# Minibinder variants against Synaptotagmin-17

An arginine in a loop near the C-terminal end of the Synaptotagmin-17 sequence stood out at this site, where it met a cluster of acidic side chains on an 86-residue helical minibinder. Nothing was tested at the bench: all structures and effects on binding came from a model.

Target sequence: MSGTWFKIFKLGELLLSLNYLPSAGRLNVDVIRAKQLLQTDVSQGSDPFVKIQLVHGLKLVKTKKTSFLRGTIDPFYNESFSFKVPQEELENASLVFTVFGHNMKSSNDFIGRIVIGQYSSGPSESNHWRRMLNTHRTAVEQWHSLRSRAECDRVSPASLEVT

Starting binder: SKKSKKDEEEDEAILKKILAAFVAAPNASESQVRSVLIFYIITTQPSLKQLKKILRRVKRLAKKHGASRSLLAAIKIVKEAIKAKQ

Structure prediction before any mutation:
């Protein structure tokens, strides 16, 4: 198959809710569900979980994880996470969501990733962050398309020439 | 926390592309270089040992190709990442 065929290949979707409480300095993240997750090893099945990493600038501040759910590519988590993010630090905050397949025998299998915040993996993620910032005290819910490692790392001389 | 060999190979390939882009675009702003490198760092989470190796690579590229605006910015940002990891 040619390289163009890899673009038909979808890694899955992740449903997230974001809510910032300025008076409390709390960033609330709900990992609601995922759907159509790519199975990385058909013989072992898929036991997906989501890792959430809060970053201030380039510094990893906190890591949290959902439970893993056995034998599904359409997990329903409905798990809530609260991060301490003072309002003055909010503009430098990024959330890295990585979906893994849990593996008892070896390292976990990467399924897909998105980044939302100061650094966003794409326009949809940037839009969600902006809407959260502009929608005070009300959670904003949105689906996100998971991306591969290569899709998340925007790299070309052309991207450097635009400014 | 421990990456597979395949994951490490993919991360290395991406880093190689990033550094090649800085060489090919020597006058990128610090802001542009920063957004690319920070995105790489926050998504791949390199160890302190790996960051020190990256720093040596960028310094070597600066010596080989000249200490351009892009490569000097890259050195600065990798040094910041090392400090944040300590």
């Amino acid at each position: 198959m040619s390289g163009t065929w890899f673009k038909i290949f979808k890694l899955g979707e992740l449903l997230l809710s974001l809510n910032y409480l300025p008076s409390a300095g709390r960033l609330n993240v709900d990992v609601i569900r995922a759907k159509q997750l790519l199975q990385t090893d058909v013989s072992q099945g898929s036991d997906p979980f989501v890792k959430i990493q809060l970053v201030h600038g380039l510094k990893l501040v906190k890591t949290k994880k959902t439970s893993f759910l056995r034998g599904t590519i359409d997990p329903f988590y409905n798990e809530s996470f609260s991060f301490k993010v003072p309002q003055e630090e909010l503009e430098n905050a990024s959330l890295v969501f990585t979906v893994f397949g849990h593996n008892m025998k070896s390292s976990n299998d990467f399924i897909g990733r998105i980044v939302i915040g100061q650094y966003s993996s794409g326009p949809s993620e940037s839009n969600h962050w902006r809407r959260m910032l502009n929608t005070h005290r009300t959670a904003v819910e949105q689906w996100h398309s998971l991306r591969s490692r290569a899709e998340c790392d925007r790299v070309s001389p052309a991207s450097l020439e635009v400014t | 926390s421990k990456k597979s060999k395949k994951d490490e190979e993919e991360d290395e390939a991406i880093l190689k592309k990033i550094l090649a882009a800085f060489v090919a675009a020597p006058n990128a702003s610090e802001s542009q270089v920063r957004s690319v490198l920070i995105f790489y760092i926050i998504t791949t989470q390199p160890s302190l040992k790996q960051l020190k190796k990256i720093l040596r690579r960028v310094k070597r590229l600066a010596k080989k190709h000249g200490a351009s605006r892009s490569l000097l910015a890259a050195i600065k940002i990798v040094k910041e990442a090392i400090k944040a990891k300590q």

That arginine, target R149, formed salt bridges with D7, E10 and D11 on binder helix 1. Helix 2 lay across target V55, L58, V96, V115 and Y119, while binder F22 and its neighbors covered target L160. Each variant was compared with the parent, the best design up to that point.

## 1. K49E

Benchmarked against the parent, K49E ranked equally for predicted binding and was not kept. Neither lysine nor glutamate at this helix 3 position made lasting contact with the target, which probably explains why reversing the charge mattered so little.

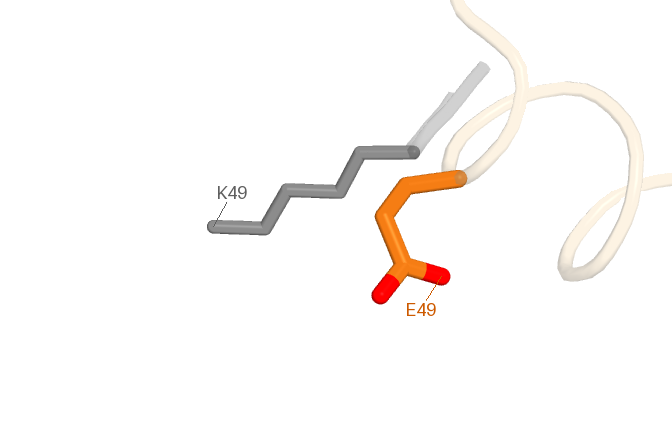
K49E, with no target residue near enough to draw; close-ups show the old side chain in gray, the new in orange and target residues in blue. Dashes in these pictures mark polar contacts in a single prediction; the description keeps to bonds found in a majority of the models.

## 2. D11Y

The D11Y variant was predicted to bind far worse than the parent and was dropped. On helix 1, aspartate had formed a salt bridge with target R149, whereas tyrosine only rested against it. Aromatic contact was apparently a poor substitute for a negative charge.

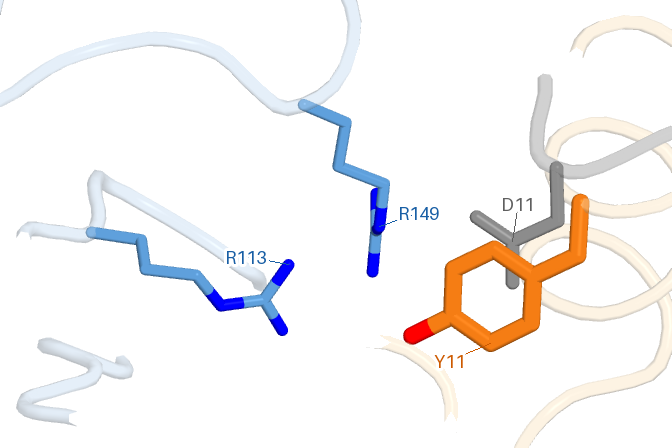
D11Y with target R113 and R149.

## 3. T43S

After T43S, the modelled interface was plausibly less stable, so threonine stayed. Both residues, on helix 2, lay against target R113 and made a backbone hydrogen bond to it. The unchanged contacts did not explain the loss, though threonine's extra methyl group may have given a closer fit.

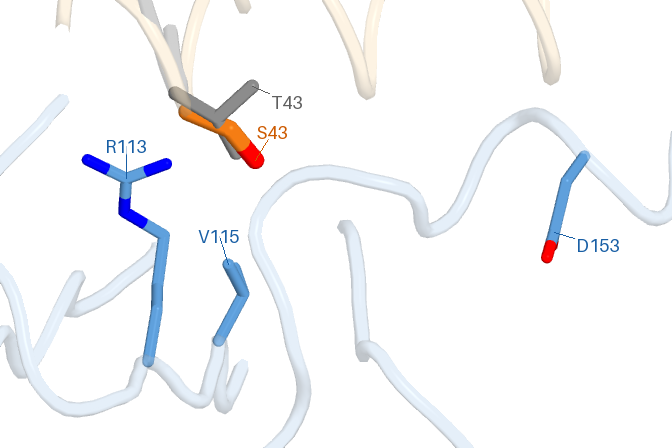
T43S with target R113, V115 and D153.

## 4. I42Y

Carrying I42Y, the design was predicted to be a far weaker binder than the parent and was discarded. On helix 2, isoleucine had nestled among target V55, L58, V96 and Y119. The variant could not be placed reliably on the target, so its contacts were unknown. A large ring with a polar tip was probably too much for this hydrophobic pocket.

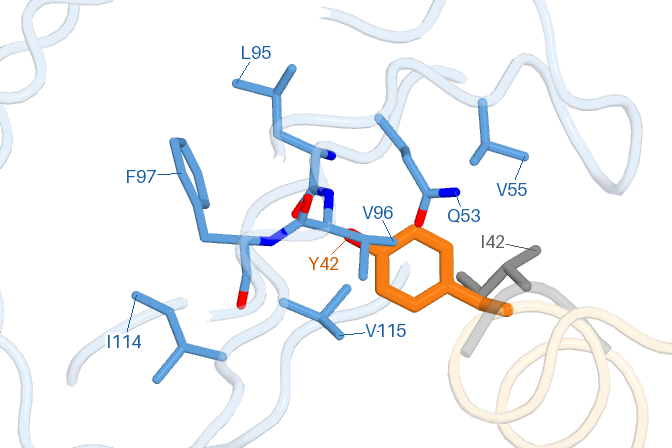
I42Y, overlaid on the earlier design's pose, with target residues including Q53, V55, V96 and V115.

## 5. E10D

By the model's account, E10D was a loss for binding and was not adopted. The helix 1 glutamate had formed a salt bridge with target R149; aspartate touched the arginine without forming one. The charge was the same, so the shorter reach or aspartate's lower helix propensity may have been responsible.

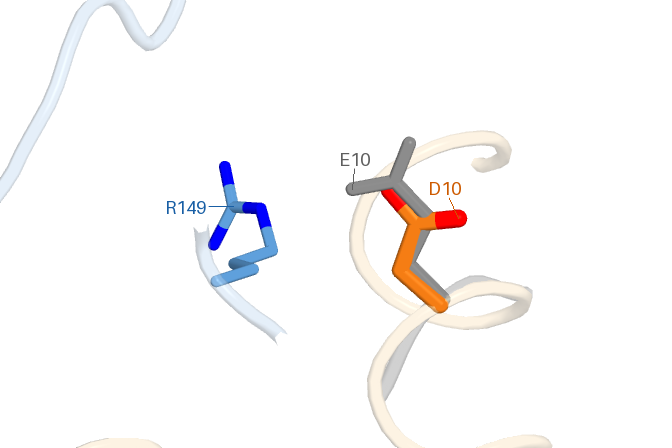
E10D with target R149.

## 6. E10P

Set against the parent, E10P ranked lower for predicted binding, and glutamate stayed. Proline only grazed target R149, and both this position and binder D7 lost their salt bridges to it. Farther off, binder A24 left target P157 and Q32 lost its hydrogen bond to the L160 backbone, while binder S35 and F39 gained contacts with target R154. Proline lacks a backbone NH and may have distorted helix 1, besides removing a charge.

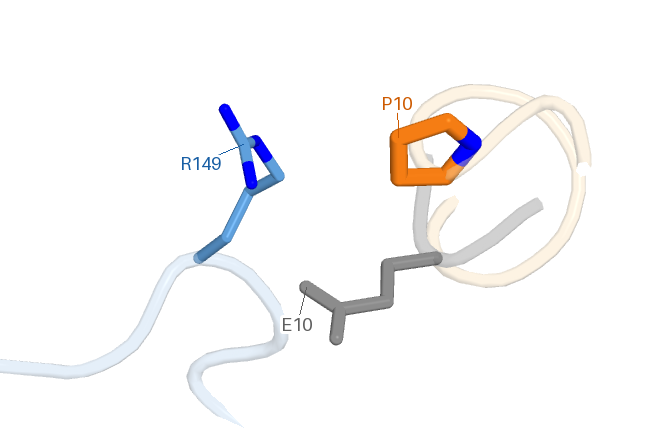
E10P with target R149.

## 7. V36I

The V36I variant was predicted to bind better and became the parent. Valine on helix 2 had scarcely reached target L160, whereas isoleucine, one carbon larger, packed against it. That hydrophobic contact seemingly outweighed the loss of binder A24's contact with target P157 and of binder Q32's hydrogen bond to the L160 backbone.

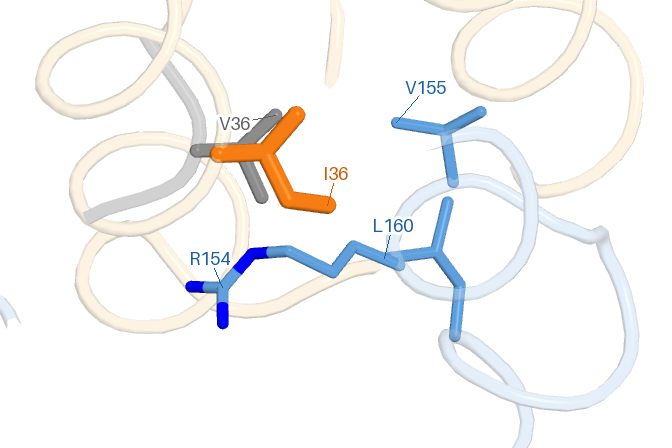
V36I with target R154, V155 and L160.

## 8. F39Y

With F39Y, the computed interface was plausibly more stable, and the mutation was carried forward. Phenylalanine on helix 2 had lain against target V115, S121 and R154. Tyrosine kept the first two, traded R154 for C152 and added a hydrogen bond to S121, although binder I42 lost contact with target Y119. The gain likely came from giving the new hydroxyl a partner while preserving the ring's packing.

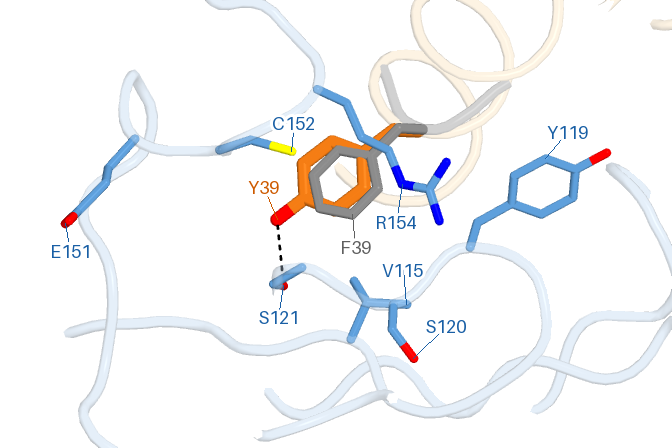
F39Y with target residues including V115, Y119, S121, C152 and R154.

## 9. A84Q

With A84Q, the design was expected to be a weaker binder than the parent, so alanine stayed. On helix 4, alanine had brushed target L58 and K59. Glutamine packed on L58, but binder A81 lost its own contact with that leucine. The longer, polar side chain may have nudged the helix away from a better fit.

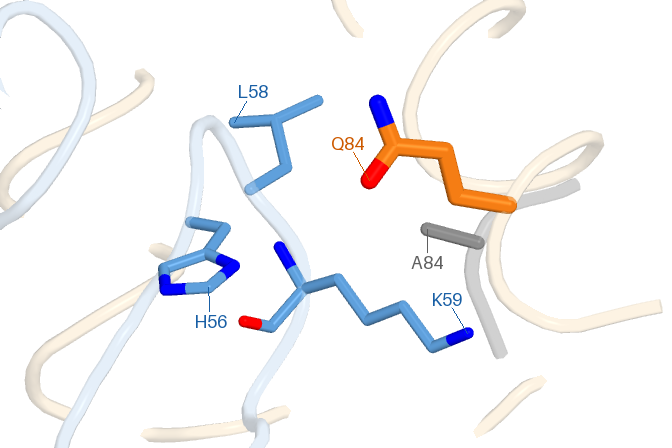
A84Q with target H56, L58 and K59.

## 10. E80A

In the prediction, E80A made no real difference to binding and was not kept. Glutamate and alanine at this helix 4 position both only skimmed target L58, suggesting that the carboxylate had contributed little.

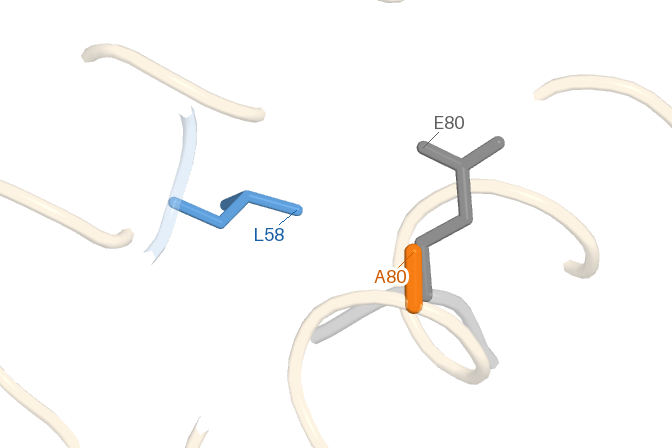
E80A with target L58.

## 11. I14S/I38G

Compared with the parent, I14S/I38G ranked higher for predicted binding, and both mutations were carried forward. On helix 1, I14 had packed on target R149 and A150, while serine just grazed A150. On helix 2, I38 had packed on target L58 and Y119, which glycine hardly reached.

Elsewhere, binder K2 and D7 gained backbone hydrogen bonds to target S107 and R149, respectively. Against that, binder K3 came near the like-charged R149, E10 lost its salt bridge and A81 left target L58. Removing bulk may have let the binder settle differently, but neither mutation was tested alone, so neither could be credited.

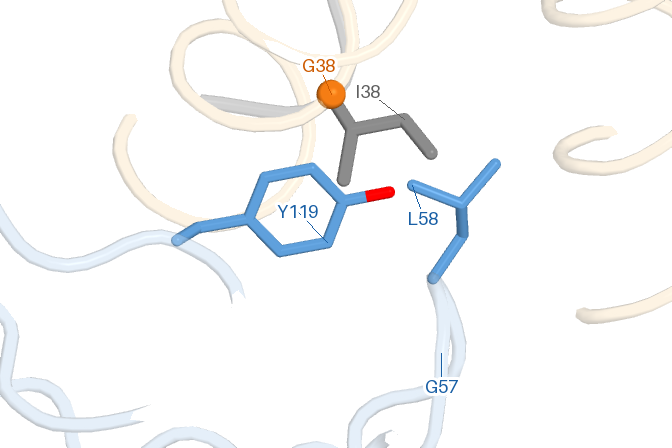
The I38G mutation with target G57, L58 and Y119.

## 12. A21G

Predicted binding for A21G was judged equivalent to the parent's, and alanine stayed. This helix 1 position lightly touched target L160 before, and V155 and L160 after. Binder Q32 gained contact with target T163 while I36 lost contact with R154, changes that were apparently minor or offsetting.

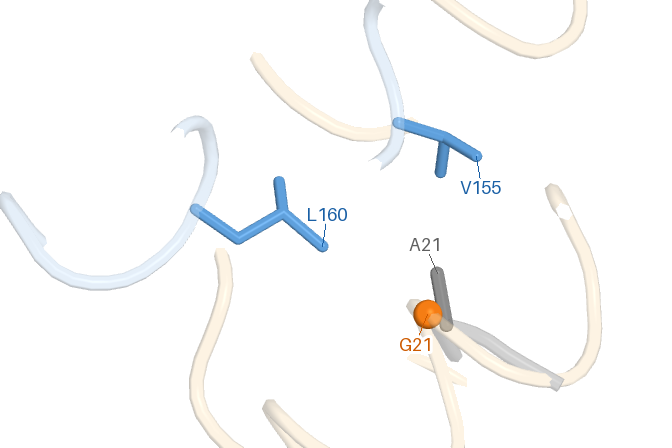
A21G with target V155 and L160.

## 13. A81L

The modelled interface after A81L was plausibly far less stable, and the variant was dropped. Leucine on helix 4 packed on target L58, which alanine had only brushed. However, binder R34 left target Y119, A84 left K59, and D7 lost its backbone hydrogen bond to R149, although E10 regained its salt bridge. As at position 84, added bulk beside L58 may have displaced the binder.

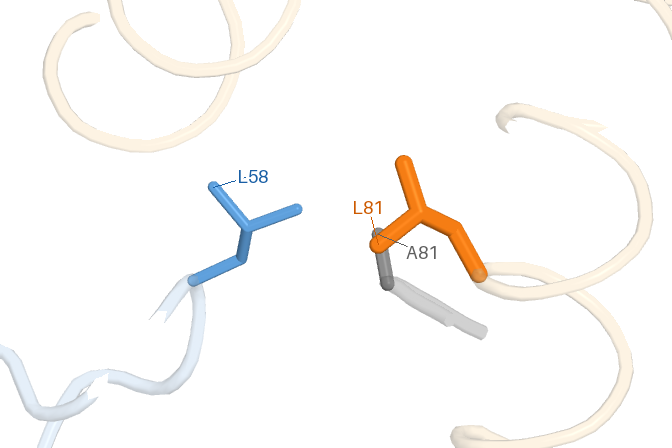
A81L with target L58.

## 14. S4R

Carrying S4R, the design was predicted to bind no differently from the parent, which was retained. Serine in the N-terminal loop had grazed target S107, and arginine formed a salt bridge with target D109. An ion pair on a presumably mobile, exposed tail may have gained little over contact with water.

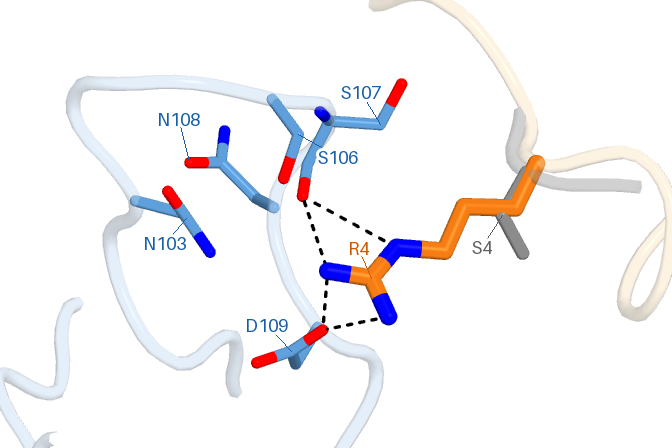
S4R with target residues including S107, N108 and D109.

## 15. R34K/Q45E

As modelled, R34K/Q45E was a setback for binding, and neither mutation was kept. Lysine on helix 2 packed on target Y119, as arginine had. In the loop after that helix, glutamate exchanged glutamine's packing on target L60 for a salt bridge with K51 and a hydrogen bond to Q53. Those polar contacts may not have repaid the lost packing, or lysine may have suited Y119 less well; the pairing left this unresolved.

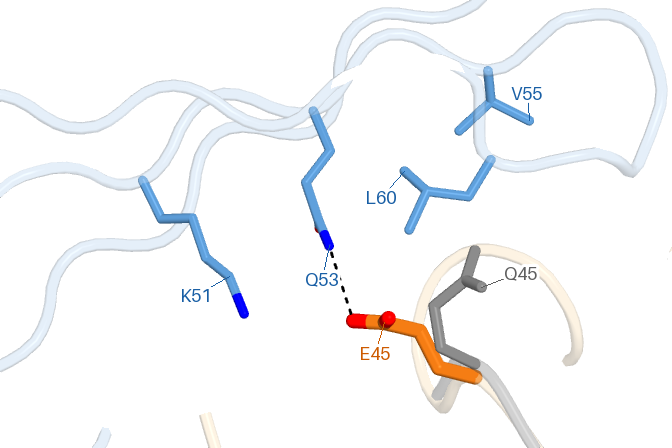
The Q45E mutation with target K51, Q53, V55 and L60.

## 16. K2N

Benchmarked against the parent, K2N ranked about level for predicted binding and was not adopted. Lysine in the N-terminal loop had made a backbone hydrogen bond to target S107, which asparagine merely brushed. That bond seemed to be worth little.

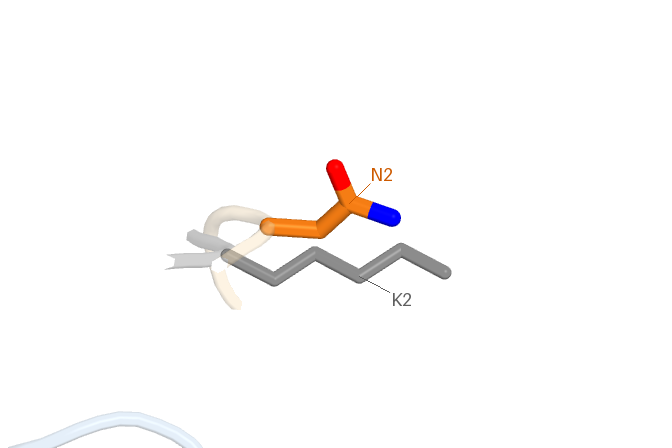
K2N, with no target residue close enough to draw.

## 17. K2L

The K2L variant was predicted to bind about as well as the parent, and lysine stayed. Leucine also gave up the hydrogen bond to target S107 for a glancing contact, and binder D7 lost its backbone hydrogen bond to target R149. The tail appeared indifferent to a hydrophobic replacement too.

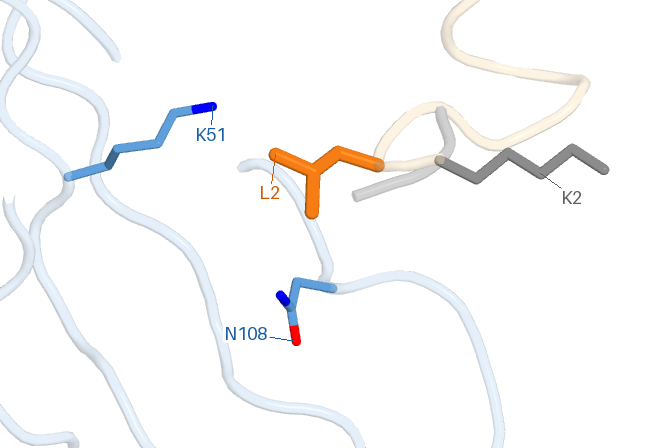
K2L with target K51 and N108.

## 18. K2S/S35N

After K2S/S35N, the computed interface was plausibly as stable as before, and the parent was retained. Serine at position 2 only skimmed target S107. On helix 2, S35 had packed on target R154 and hydrogen-bonded to it, including through the backbone, whereas asparagine just grazed target Y119. Binder D7 again lost its backbone hydrogen bond to R149. The contacts did not explain why these losses cost so little.

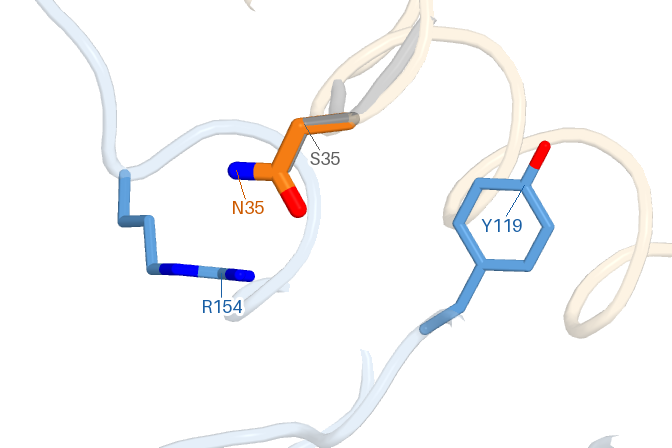
The S35N mutation with target Y119 and R154.

## The best design

The best design was variant 11, carrying I14S/V36I/I38G/F39Y. It was predicted to bind far better than the starting design, with a confidently modelled interface.

Final binder: SKKSKKDEEEDEASLKKILAAFVAAPNASESQVRSILGYYIITTQPSLKQLKKILRRVKRLAKKHGASRSLLAAIKIVKEAIKAKQ

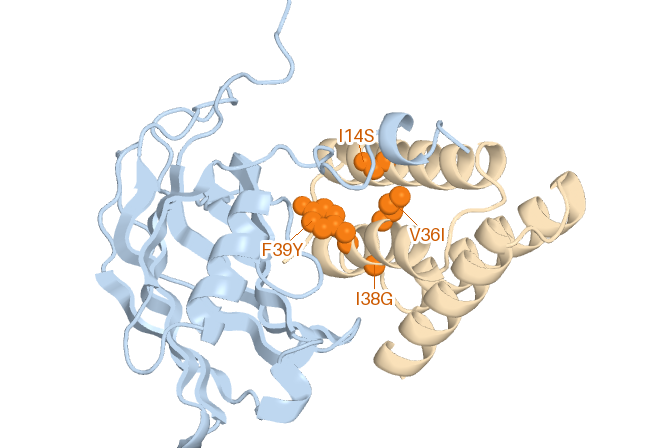
The final complex, with the target in pale blue, the binder in pale orange and side chains that differ from the start as orange spheres.

## What the target wants

The predictions favored acidic side chains facing target R149. Binder D7 and D11 held the final salt bridges, and glutamate outperformed aspartate and proline at position 10, although its own bridge did not persist.

On helix 2, they favored isoleucine at 42 for the pocket of target V55, L58, V96 and Y119, isoleucine at 36 against L160, tyrosine at 39 to cover V115 and hydrogen-bond to S121, and threonine over serine at 43 beside R113. Binder I18 and F22 also packed on target V155 and L160 but were never varied. Small residues at 14 and 38 were favored as a pair.

The predictions argued against tyrosine at 11 or 42, larger replacements for the alanines at 81 and 84 beside target L58, and the R34K/Q45E combination. The mutations tried at 2, 4, 21, 49 and 80 mattered little. Overall, the model favored a close fit, and an added contact was no guarantee of stronger predicted binding.